# Designing a minibinder against a bacterial DUF35 domain-containing protein

The target is a bacterial DUF35 domain-containing protein, or possibly one domain of it.

Target sequence: MTEETPRKRMPVLPGLVHEAGGPDEKPYLIGSKCKICGRVSFPKAYVCSVCMNEDSMEEIPLSTKGTIDTFTVVKVAPLGFKAPYIQGFVNLPEGPRIFTLFTGCDPLNHNLKDGAEVELVVEKVREDENGNDLVGYKFRPTGK

Starting binder sequence: MYKVIAVKVKTGKEYVLYIYDEELDEYDEAQLYPPPPVAFVLVLEYLAKDKKERFDLYIYEVN

Predicted structure:
Amino acid sequence: MTEETPRKRMPVLPGLVHEAGGPDEKPYLIGSKCKICGRVSFPKAYVCSVCMNEDSMEEIPLSTKGTIDTFTVVKVAPLGFKAPYIQGFVNLPEGPRIFTLFTGCDPLNHNLKDGAEVELVVEKVREDENGNDLVGYKFRPTGK
Amino acid sequence: MYKVIAVKVKTGKEYVLYIYDEELDEYDEAQLYPPPPVAFVLVLEYLAKDKKERFDLYIYEVN
Repeated sequence: MTEETPRKRMPVLPGLVHEAGGPDEKPYLIGSKCKICGRVSFPKAYVCSVCMNEDSMEEIPLSTKGTIDTFTVVKVAPLGFKAPYIQGFVNLPEGPRIFTLFTGCDPLNHNLKDGAEVELVVEKVREDENGNDLVGYKFRPTGK
Repeated sequence: MYKVIAVKVKTGKEYVLYIYDEELDEYDEAQLYPPPPVAFVLVLEYLAKDKKERFDLYIYEVN
């Protein structure tokens, strides 16, 4: 009998993140752009909210760097969530404001500021019941 | 239902908000990535829309 099932990396929510296929590739968020008006959305939209057109949307990669719009520290969270953690919004150059967790710093002792540069991180969030890694997106300060 | 206490970092002033289950049922789960519960997103949008305010959040499930 041969063993079969190596652990898999699986998205926490499908369709949000394109994972890197090799060491020279970076992961990116999957957005949509309206071919008529140029509006960019995340998560990707199937209908342009400006043009109300169902056939104008194309999938695009989004920038991996952005700036902090705002954030807050969650110090107490309901059962099933591990506080403390930092959540907030990131502005991307293409226009979308992305809700995210922030990582790469201590939630209780950090120096995050509005407008600080952050970069996309795709990392394991937890394991599922079969031992697979569930991955999701976060943003971390670049130090610049 | 969730009770959210938002504490303004500079002053310690507290704001209390209740998020009821029927409001949660209307919210798109895909819009909540990465964190549940919905209460975080709604409170962050509500309290922080007046710009640059900093809050610490304390979120309790009540019922």

Every structure here is a computed model, and every verdict on binding is a prediction from the modeled interface rather than a measurement.

## 1. Asp56Glu and Tyr60Phe

What happens when the binder's third strand gets a longer acid and loses a hydroxyl? Predicted binding stays about the same. Glu56 keeps the salt bridge that Asp56 makes with the target's Lys75, and Phe60 rests against target Val76 as the tyrosine does. The charge and the ring both survive, which probably explains the tolerance. The starting design remains the parent, the best design so far and the basis of the next variant.

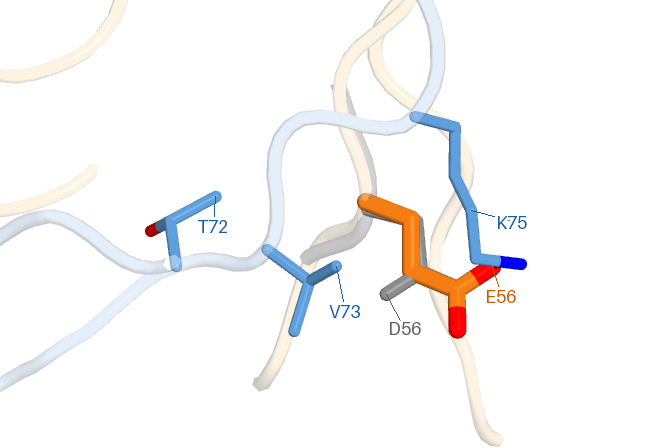
Asp56Glu is shown near target Thr72, Val73 and Lys75, with the old side chain gray, the new one orange and target residues blue. In every panel, a dashed line is a polar contact in that particular model; the text counts only contacts that most of the models share.

## 2. Leu32Val and Glu61Asp

Does it matter if side chains in the binder's second helix and third strand are shortened? The model predicts essentially no change in binding. Neither leucine nor valine at 32 touches the target consistently, and either acid at 61 only grazes target Pro78, so little is gained or lost. The parent stays.

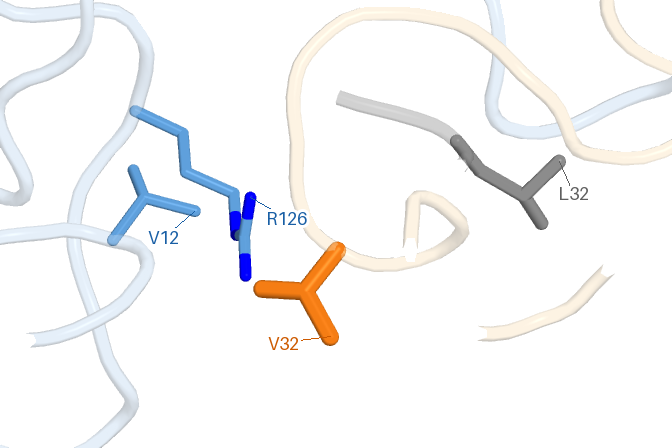
Leu32Val is shown near target Val12 and Arg126, with the old binder laid onto the new pose.

## 3. Tyr33Glu and Phe40Trp

How does the binder fare with an acid in its second helix and a larger ring in its third? Binding is predicted to hold level. Tyr33 lies against target Val12, Leu16, Gly136 and Tyr137 and hydrogen-bonds with the last, whereas Glu33 retains only Val12. Position 40 trades target Tyr85 and Gln87 for Pro78 and Phe81. The new nonpolar packing may offset the losses, but the two effects cannot be separated. Neither mutation is kept.

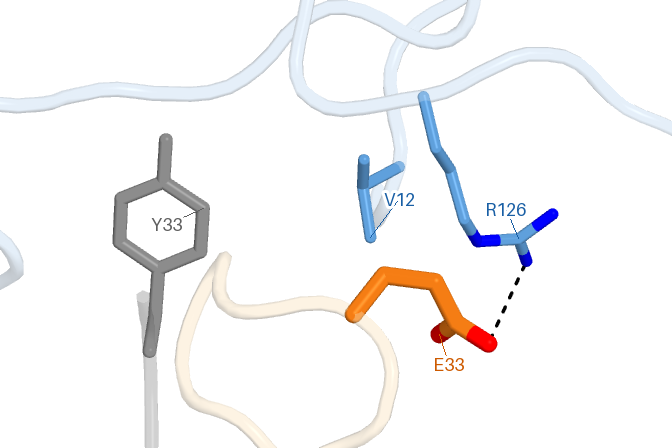
Tyr33Glu is shown near target Val12 and Arg126, with the old binder superposed on the new pose.

## 4. Glu45Ala and Phe55Asp

What follows from removing an acid from the binder's third helix and adding one to its third strand? The pair is predicted to impair binding severely, and no reliable complex emerges. In the parent, Glu45 only brushes target Phe89 and Arg97, and Phe55 only brushes Thr72 and Val73. Such light contacts do not explain the collapse. Phe55 might support the binder's own fold, though either mutation could be responsible. The parent is retained.

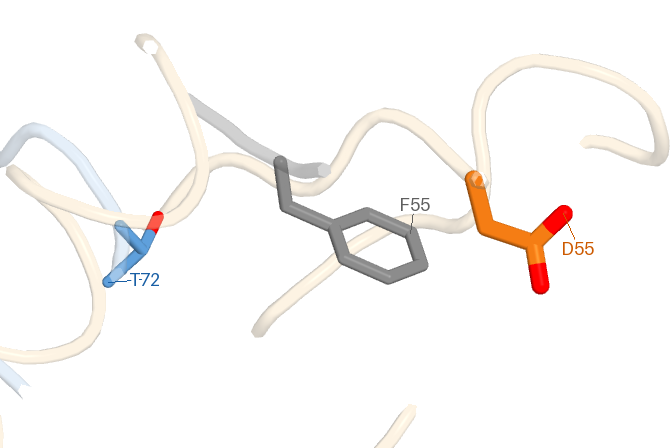
Phe55Asp is shown near target Thr72, with the variant laid onto the parent's pose.

## 5. Leu57Arg

Can the middle of the binder's third strand take a positive charge? Arginine here is predicted to impair binding sharply, leaving the model unable to place the binder with confidence. Leu57 packs against target Thr72 and Val74, while its backbone hydrogen-bonds to those of Val73, Lys75 and Val76, joining binder and target strand to strand. A charged group probably fits poorly in this sheltered spot, where it would have to shed water. Leucine stays.

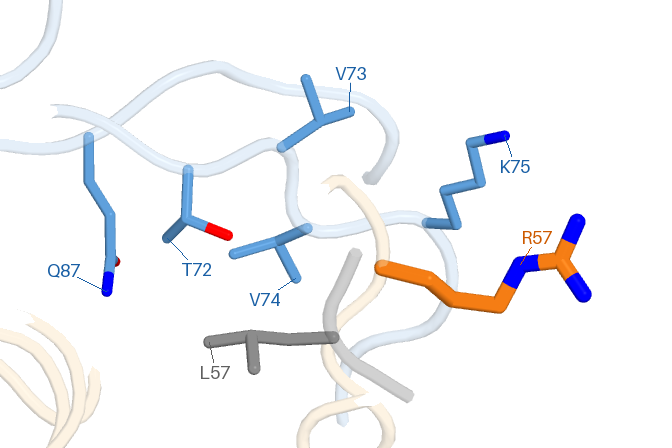
Leu57Arg, overlaid on the parent's pose, appears with target Thr72, Val73, Val74, Lys75 and Gln87.

## 6. Arg54Leu and Leu57Asp

What about a negative charge at binder position 57, with a leucine in the preceding loop? This variant is predicted to impair binding greatly, and it too lacks a dependable pose. Leu54 cannot supply the salt bridge to target Asp114 that Arg54 makes while leaning on Phe71. Asp57 puts a charge where leucine meets target Thr72 and Val74. Either loss could be enough, and both mutations are discarded.

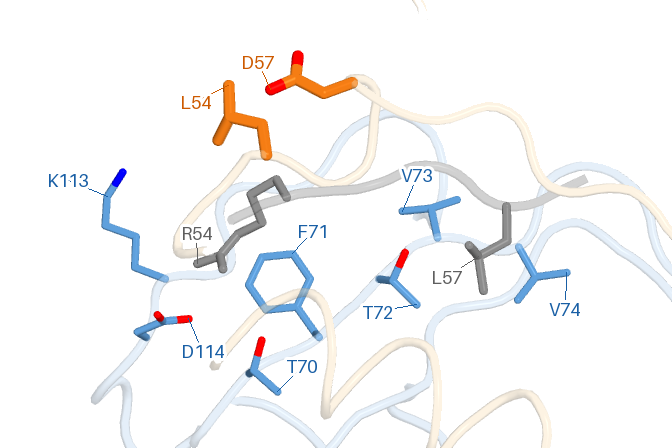
Arg54Leu and Leu57Asp, overlaid on the parent's pose, appear with target Thr70 through Val74, Lys113 and Asp114.

## 7. Phe40Ile

How does a branched side chain compare with a ring in the binder's third helix? Isoleucine is predicted to improve binding. Phe40 touches target Tyr85 and Gln87, whereas Ile40 keeps Gln87 and reaches Thr72 and Phe99. Binder Leu44 also gains target Thr70, and Ile59 gains Val74. With its present neighbors, the smaller residue seems to let the helix settle better onto the target's sheet. This variant becomes the parent.

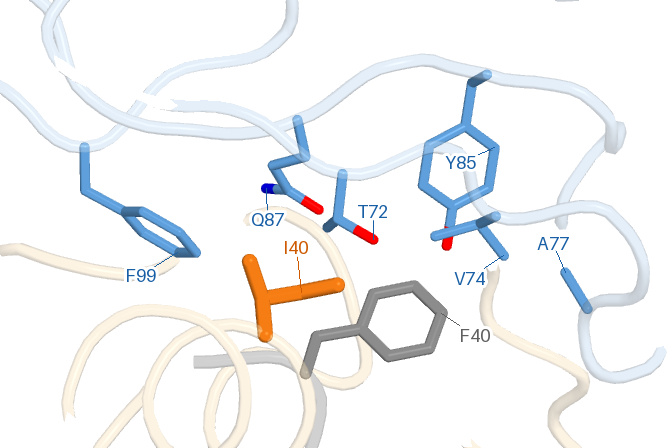
Phe40Ile is shown among target Thr72, Val74, Ala77, Tyr85, Gln87 and Phe99.

## 8. Leu57Ile and Ile59Gly

What if the binder's third strand swaps one leucine for its isomer and loses a nearby side chain? Together these are predicted to impair binding heavily. Ile57 preserves the packing on target Thr72 and Val74 and the backbone pairing. Gly59 still hydrogen-bonds to target Val76 but loses Val74 and Pro78, and the binder's third helix gives up contacts with Thr70, Thr72 and Phe99. Glycine, which leaves a gap and loosens strands, is the likelier cause, though it is not tested alone. The Ile40 parent stands.

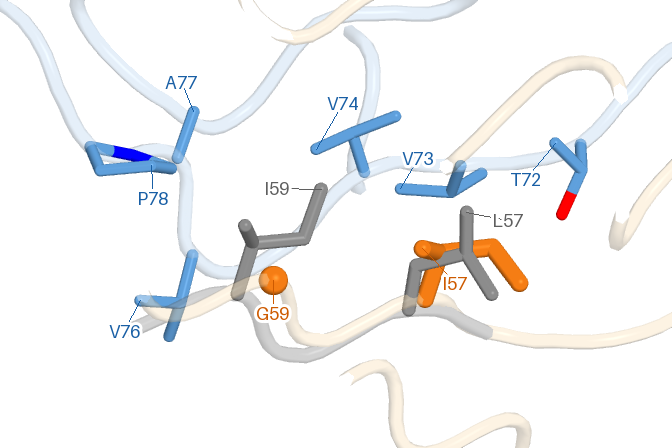
Leu57Ile and Ile59Gly are shown with target Thr72, Val73, Val74, Val76, Ala77 and Pro78.

## 9. Pro37Ala and Ile40Phe

What does the original ring do when a proline one turn earlier in the binder's helix becomes alanine? The combination is predicted to improve binding. Ala37 touches target Phe99 as the proline does. Phe40 now spreads over target Thr70, Phe71, Thr72, Gly88 and Phe89, a different patch from its original one. Binder Tyr33 gains target Phe81 and Leu101, while Leu57 and Ile59 lose Val74.

This new parent differs from the start only by Pro37Ala, so alanine accounts for its lead over that design. Removing proline's rigid ring may let the helix seat Phe40 more favorably.

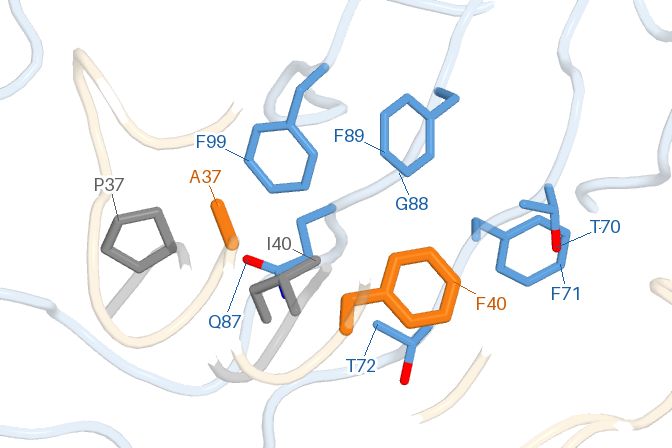
Pro37Ala and Ile40Phe are shown with target Thr70, Phe71, Thr72, Gln87, Gly88, Phe89 and Phe99.

## 10. Pro34Gly and Arg54Lys

What comes of making one binder loop more flexible and exchanging the basic residue in another? The model predicts that this improves binding. Lys54 preserves arginine's contact with target Phe71 and its salt bridge to Asp114, and adds a hydrogen bond to Thr70. Pro34 has no consistent partner in the parent, and Gly34 only skims target Phe81. Binder Glu29 loses target Phe89, and Tyr33 loses Phe81. The added hydrogen bond or the freer backbone could explain the gain, and both mutations pass into the new parent.

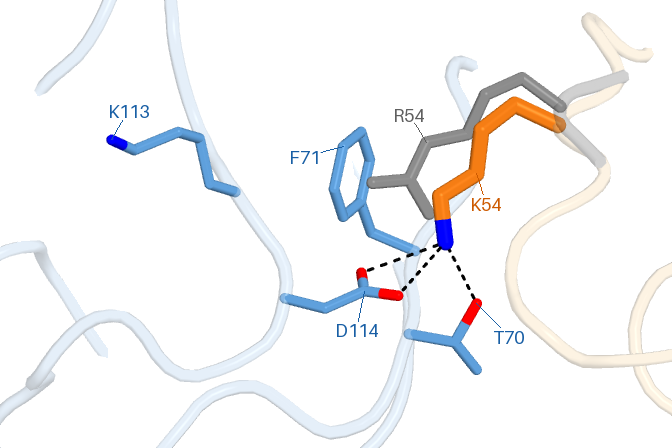
Arg54Lys is shown with target Thr70, Phe71, Lys113 and Asp114.

## 11. Gly34Phe and Ile59Val

How does the binder respond to a ring in that flexible loop and a smaller residue in its third strand? These mutations are predicted to impair binding. Phe34 does add packing against target Phe81 and Arg126, and Val59 keeps isoleucine's links to Val76 and Pro78. However, binder Leu57 loses its backbone hydrogen bond to target Val76. A stiffer loop or a trimmed side chain may disturb the strand pairing. The parent is unchanged.

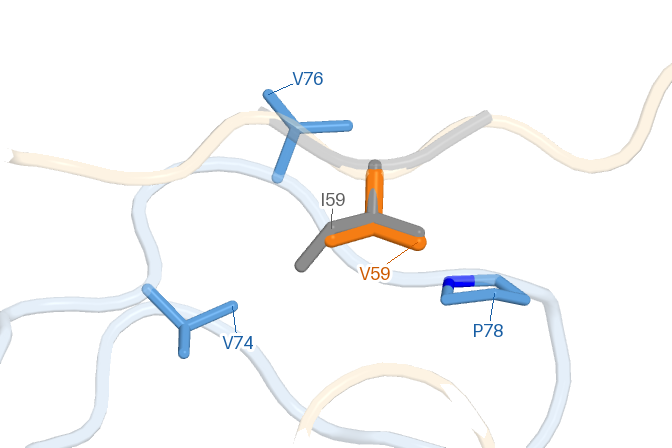
Ile59Val is shown beside target Val74, Val76 and Pro78.

## 12. Tyr2Lys and Phe40Tyr

What is the effect of a lysine in the binder's first strand and a hydroxyl on ring 40? Predicted binding is impaired by a wide margin. Lys2 gives up tyrosine's packing on target Pro78. Tyr40 keeps most of phenylalanine's neighbors but hydrogen-bonds to target Thr70 instead of packing on it, and binder Leu44 loses that threonine. The new bond may not repay the cost of sheltering a hydroxyl, or the loss at Pro78 may dominate. Neither mutation goes forward.

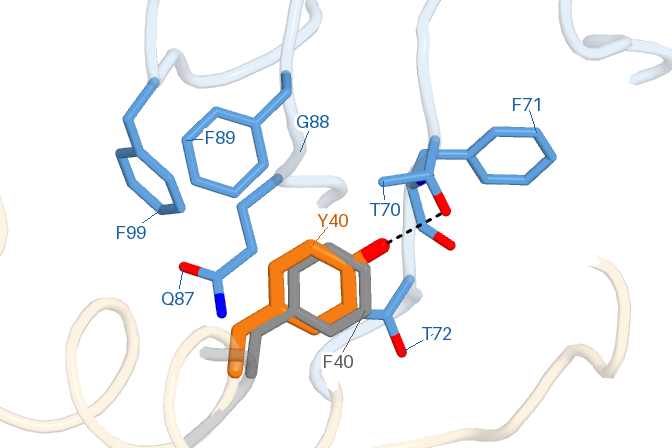
Phe40Tyr is shown among target Thr70, Phe71, Thr72, Gln87, Gly88, Phe89 and Phe99.

## 13. Lys51Asn and Leu57Met

Do a neutral amide in a binder loop and a methionine in the third strand make a difference? Binding is predicted to remain much as it is. Asn51 replaces lysine's salt bridge to target Asp69 with hydrogen bonds to that residue, and still touches Thr70. Met57 packs on target Thr72 and pairs with Val73 and Lys75, though no longer with Val76. Unlike arginine or aspartate, methionine keeps the site nonpolar, which may be why it is tolerated. The parent stays.

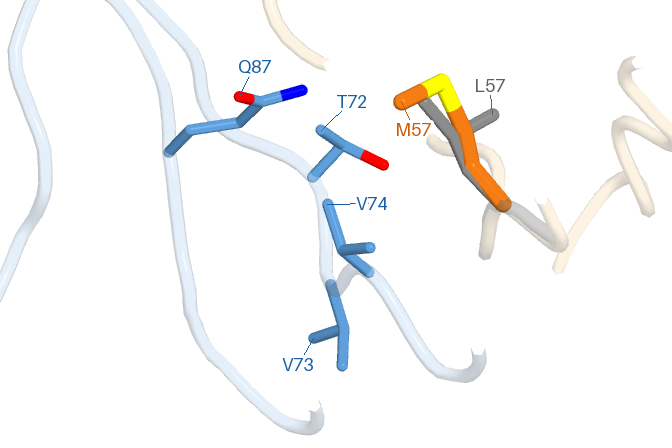
Leu57Met is shown with target Thr72, Val73, Val74 and Gln87.

## 14. Leu32Lys

What happens when a nonpolar residue in the binder's second helix turns basic? No appreciable change in binding is predicted. In this parent, Leu32 nestles against target Leu13, Leu16 and Tyr137, while Lys32 merely grazes Leu13. Binder Glu29 and Tyr33 also lose target Phe99 and Leu101, respectively, and Phe40 gains Gln87. The second helix's packing appears to contribute little. Lysine is not adopted.

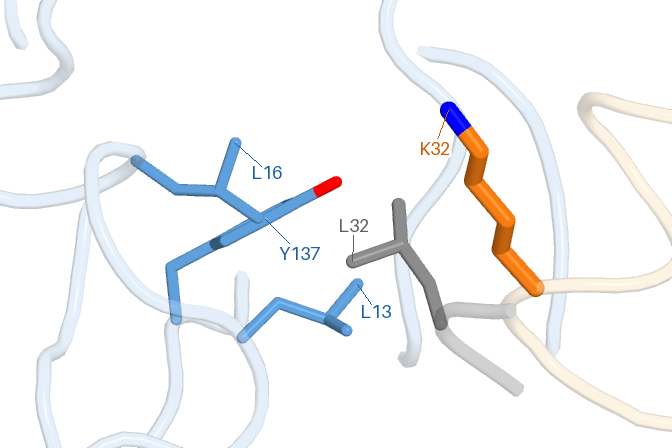
Leu32Lys is shown near target Leu13, Leu16 and Tyr137.

## 15. Ala37Val and Phe55Leu

How does the binder fare with more bulk in its third helix and less in its third strand? The variant is predicted to impair binding substantially. Val37 still touches target Phe99, but Leu55 lacks the hydrogen bond from Phe55's backbone to target Thr72. The second helix also rearranges its contacts, with binder Gln31 engaging target Leu13 and Arg126, and Leu32 moving from Leu13 to Val12. Branched valine may suit the helix poorly, or losing the ring may unsettle the strand. The parent keeps Ala37 and Phe55.

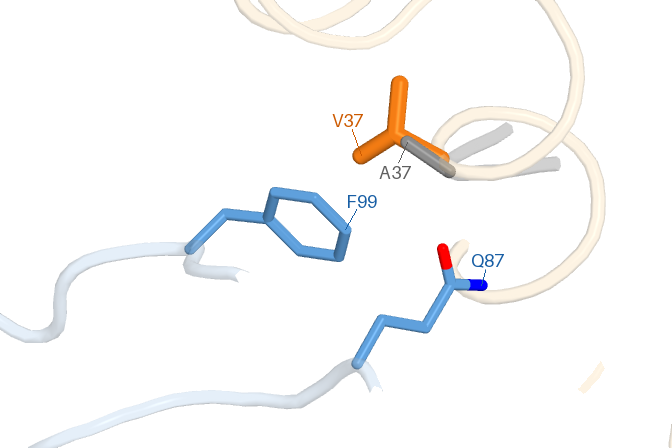
Ala37Val is shown near target Gln87 and Phe99.

## 16. Glu29Asp and Leu32Lys

What if lysine at 32 comes with a shorter acid in the same binder helix? Predicted binding hardly moves. Asp29 loses glutamate's contact with target Phe99, and Lys32 makes none of leucine's contacts with Leu13, Leu16 and Tyr137. Binder Phe40 again picks up target Gln87. This supports the idea that these two positions bear little load, and the parent is retained.

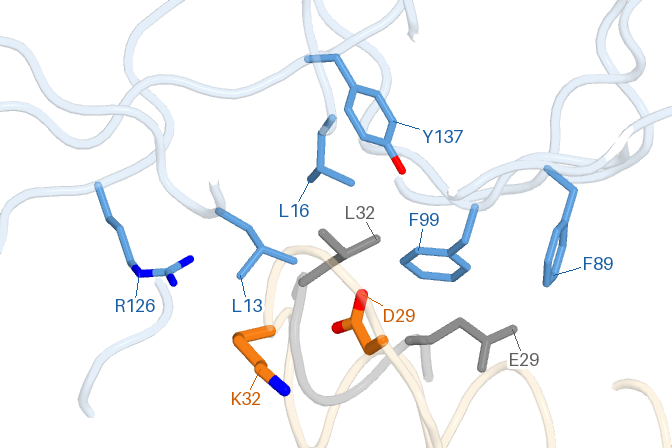
Glu29Asp and Leu32Lys are shown with target Leu13, Leu16, Phe89, Phe99, Arg126 and Tyr137.

## 17. Gln31Asn and Asp56Glu

Does a shorter amide in the binder's second helix, paired with a longer acid in its third strand, change anything? The model predicts about equal binding. Either amide at 31 just brushes target Leu13, and either acid at 56 forms the salt bridge with target Lys75. With the chemistry conserved, the parent stays.

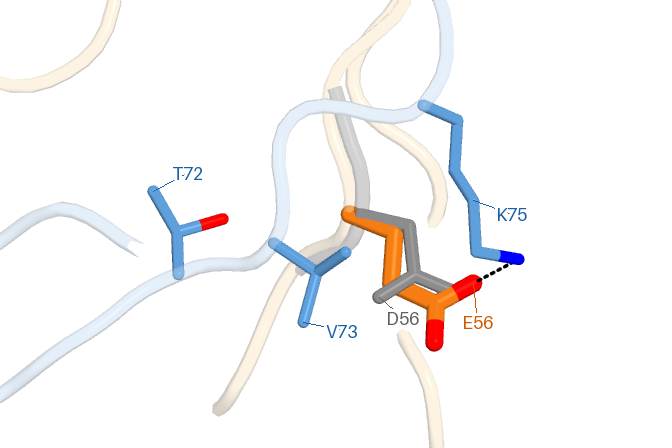
Asp56Glu is shown beside target Thr72, Val73 and Lys75.

## What the predictions favor

The best design overall is variant 10, carrying Pro34Gly, Pro37Ala and Arg54Lys. It is predicted to bind far better than the start, with a confidently modeled interface.

Final binder sequence: MYKVIAVKVKTGKEYVLYIYDEELDEYDEAQLYGPPAVAFVLVLEYLAKDKKEKFDLYIYEVN

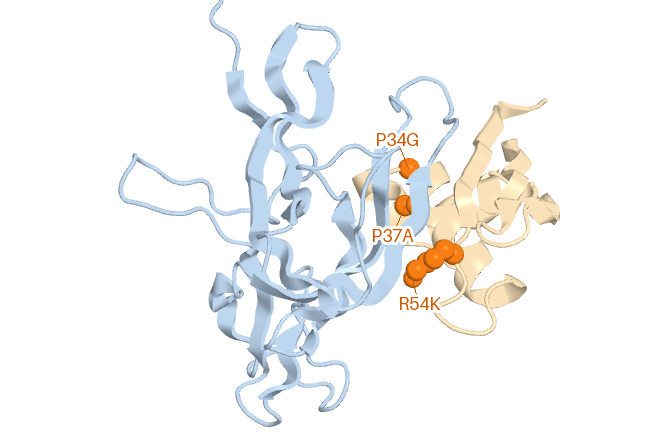
The final complex is shown with the target pale blue, the binder pale orange and the side chains that differ from the start as orange spheres.

The predictions favor a binder strand that pairs with the target from Thr72 to Val76. Position 57 suits an uncharged, nonpolar side chain, leucine or methionine. Phe55, Ile59 and Tyr2 are worth keeping, the latter two against target Pro78, although their replacements are only tested alongside other mutations.

The third helix does best with small Ala37 against target Phe99, and with nonpolar Phe40 and Leu44 on the patch around Thr70 and Phe89. Glycine precedes it at 34 in the best design. Around this core, the models pair lysine at 54 with target Asp114 and Thr70, either acid at 56 with Lys75, and lysine or asparagine at 51 with Asp69. Positions 29 and 31 to 33 appear forgiving.

The clearest thing to avoid is a charge at 57. Glycine at 59, tyrosine at 40, valine at 37 and phenylalanine at 34 also warrant caution, since each appears in a pair predicted to impair binding.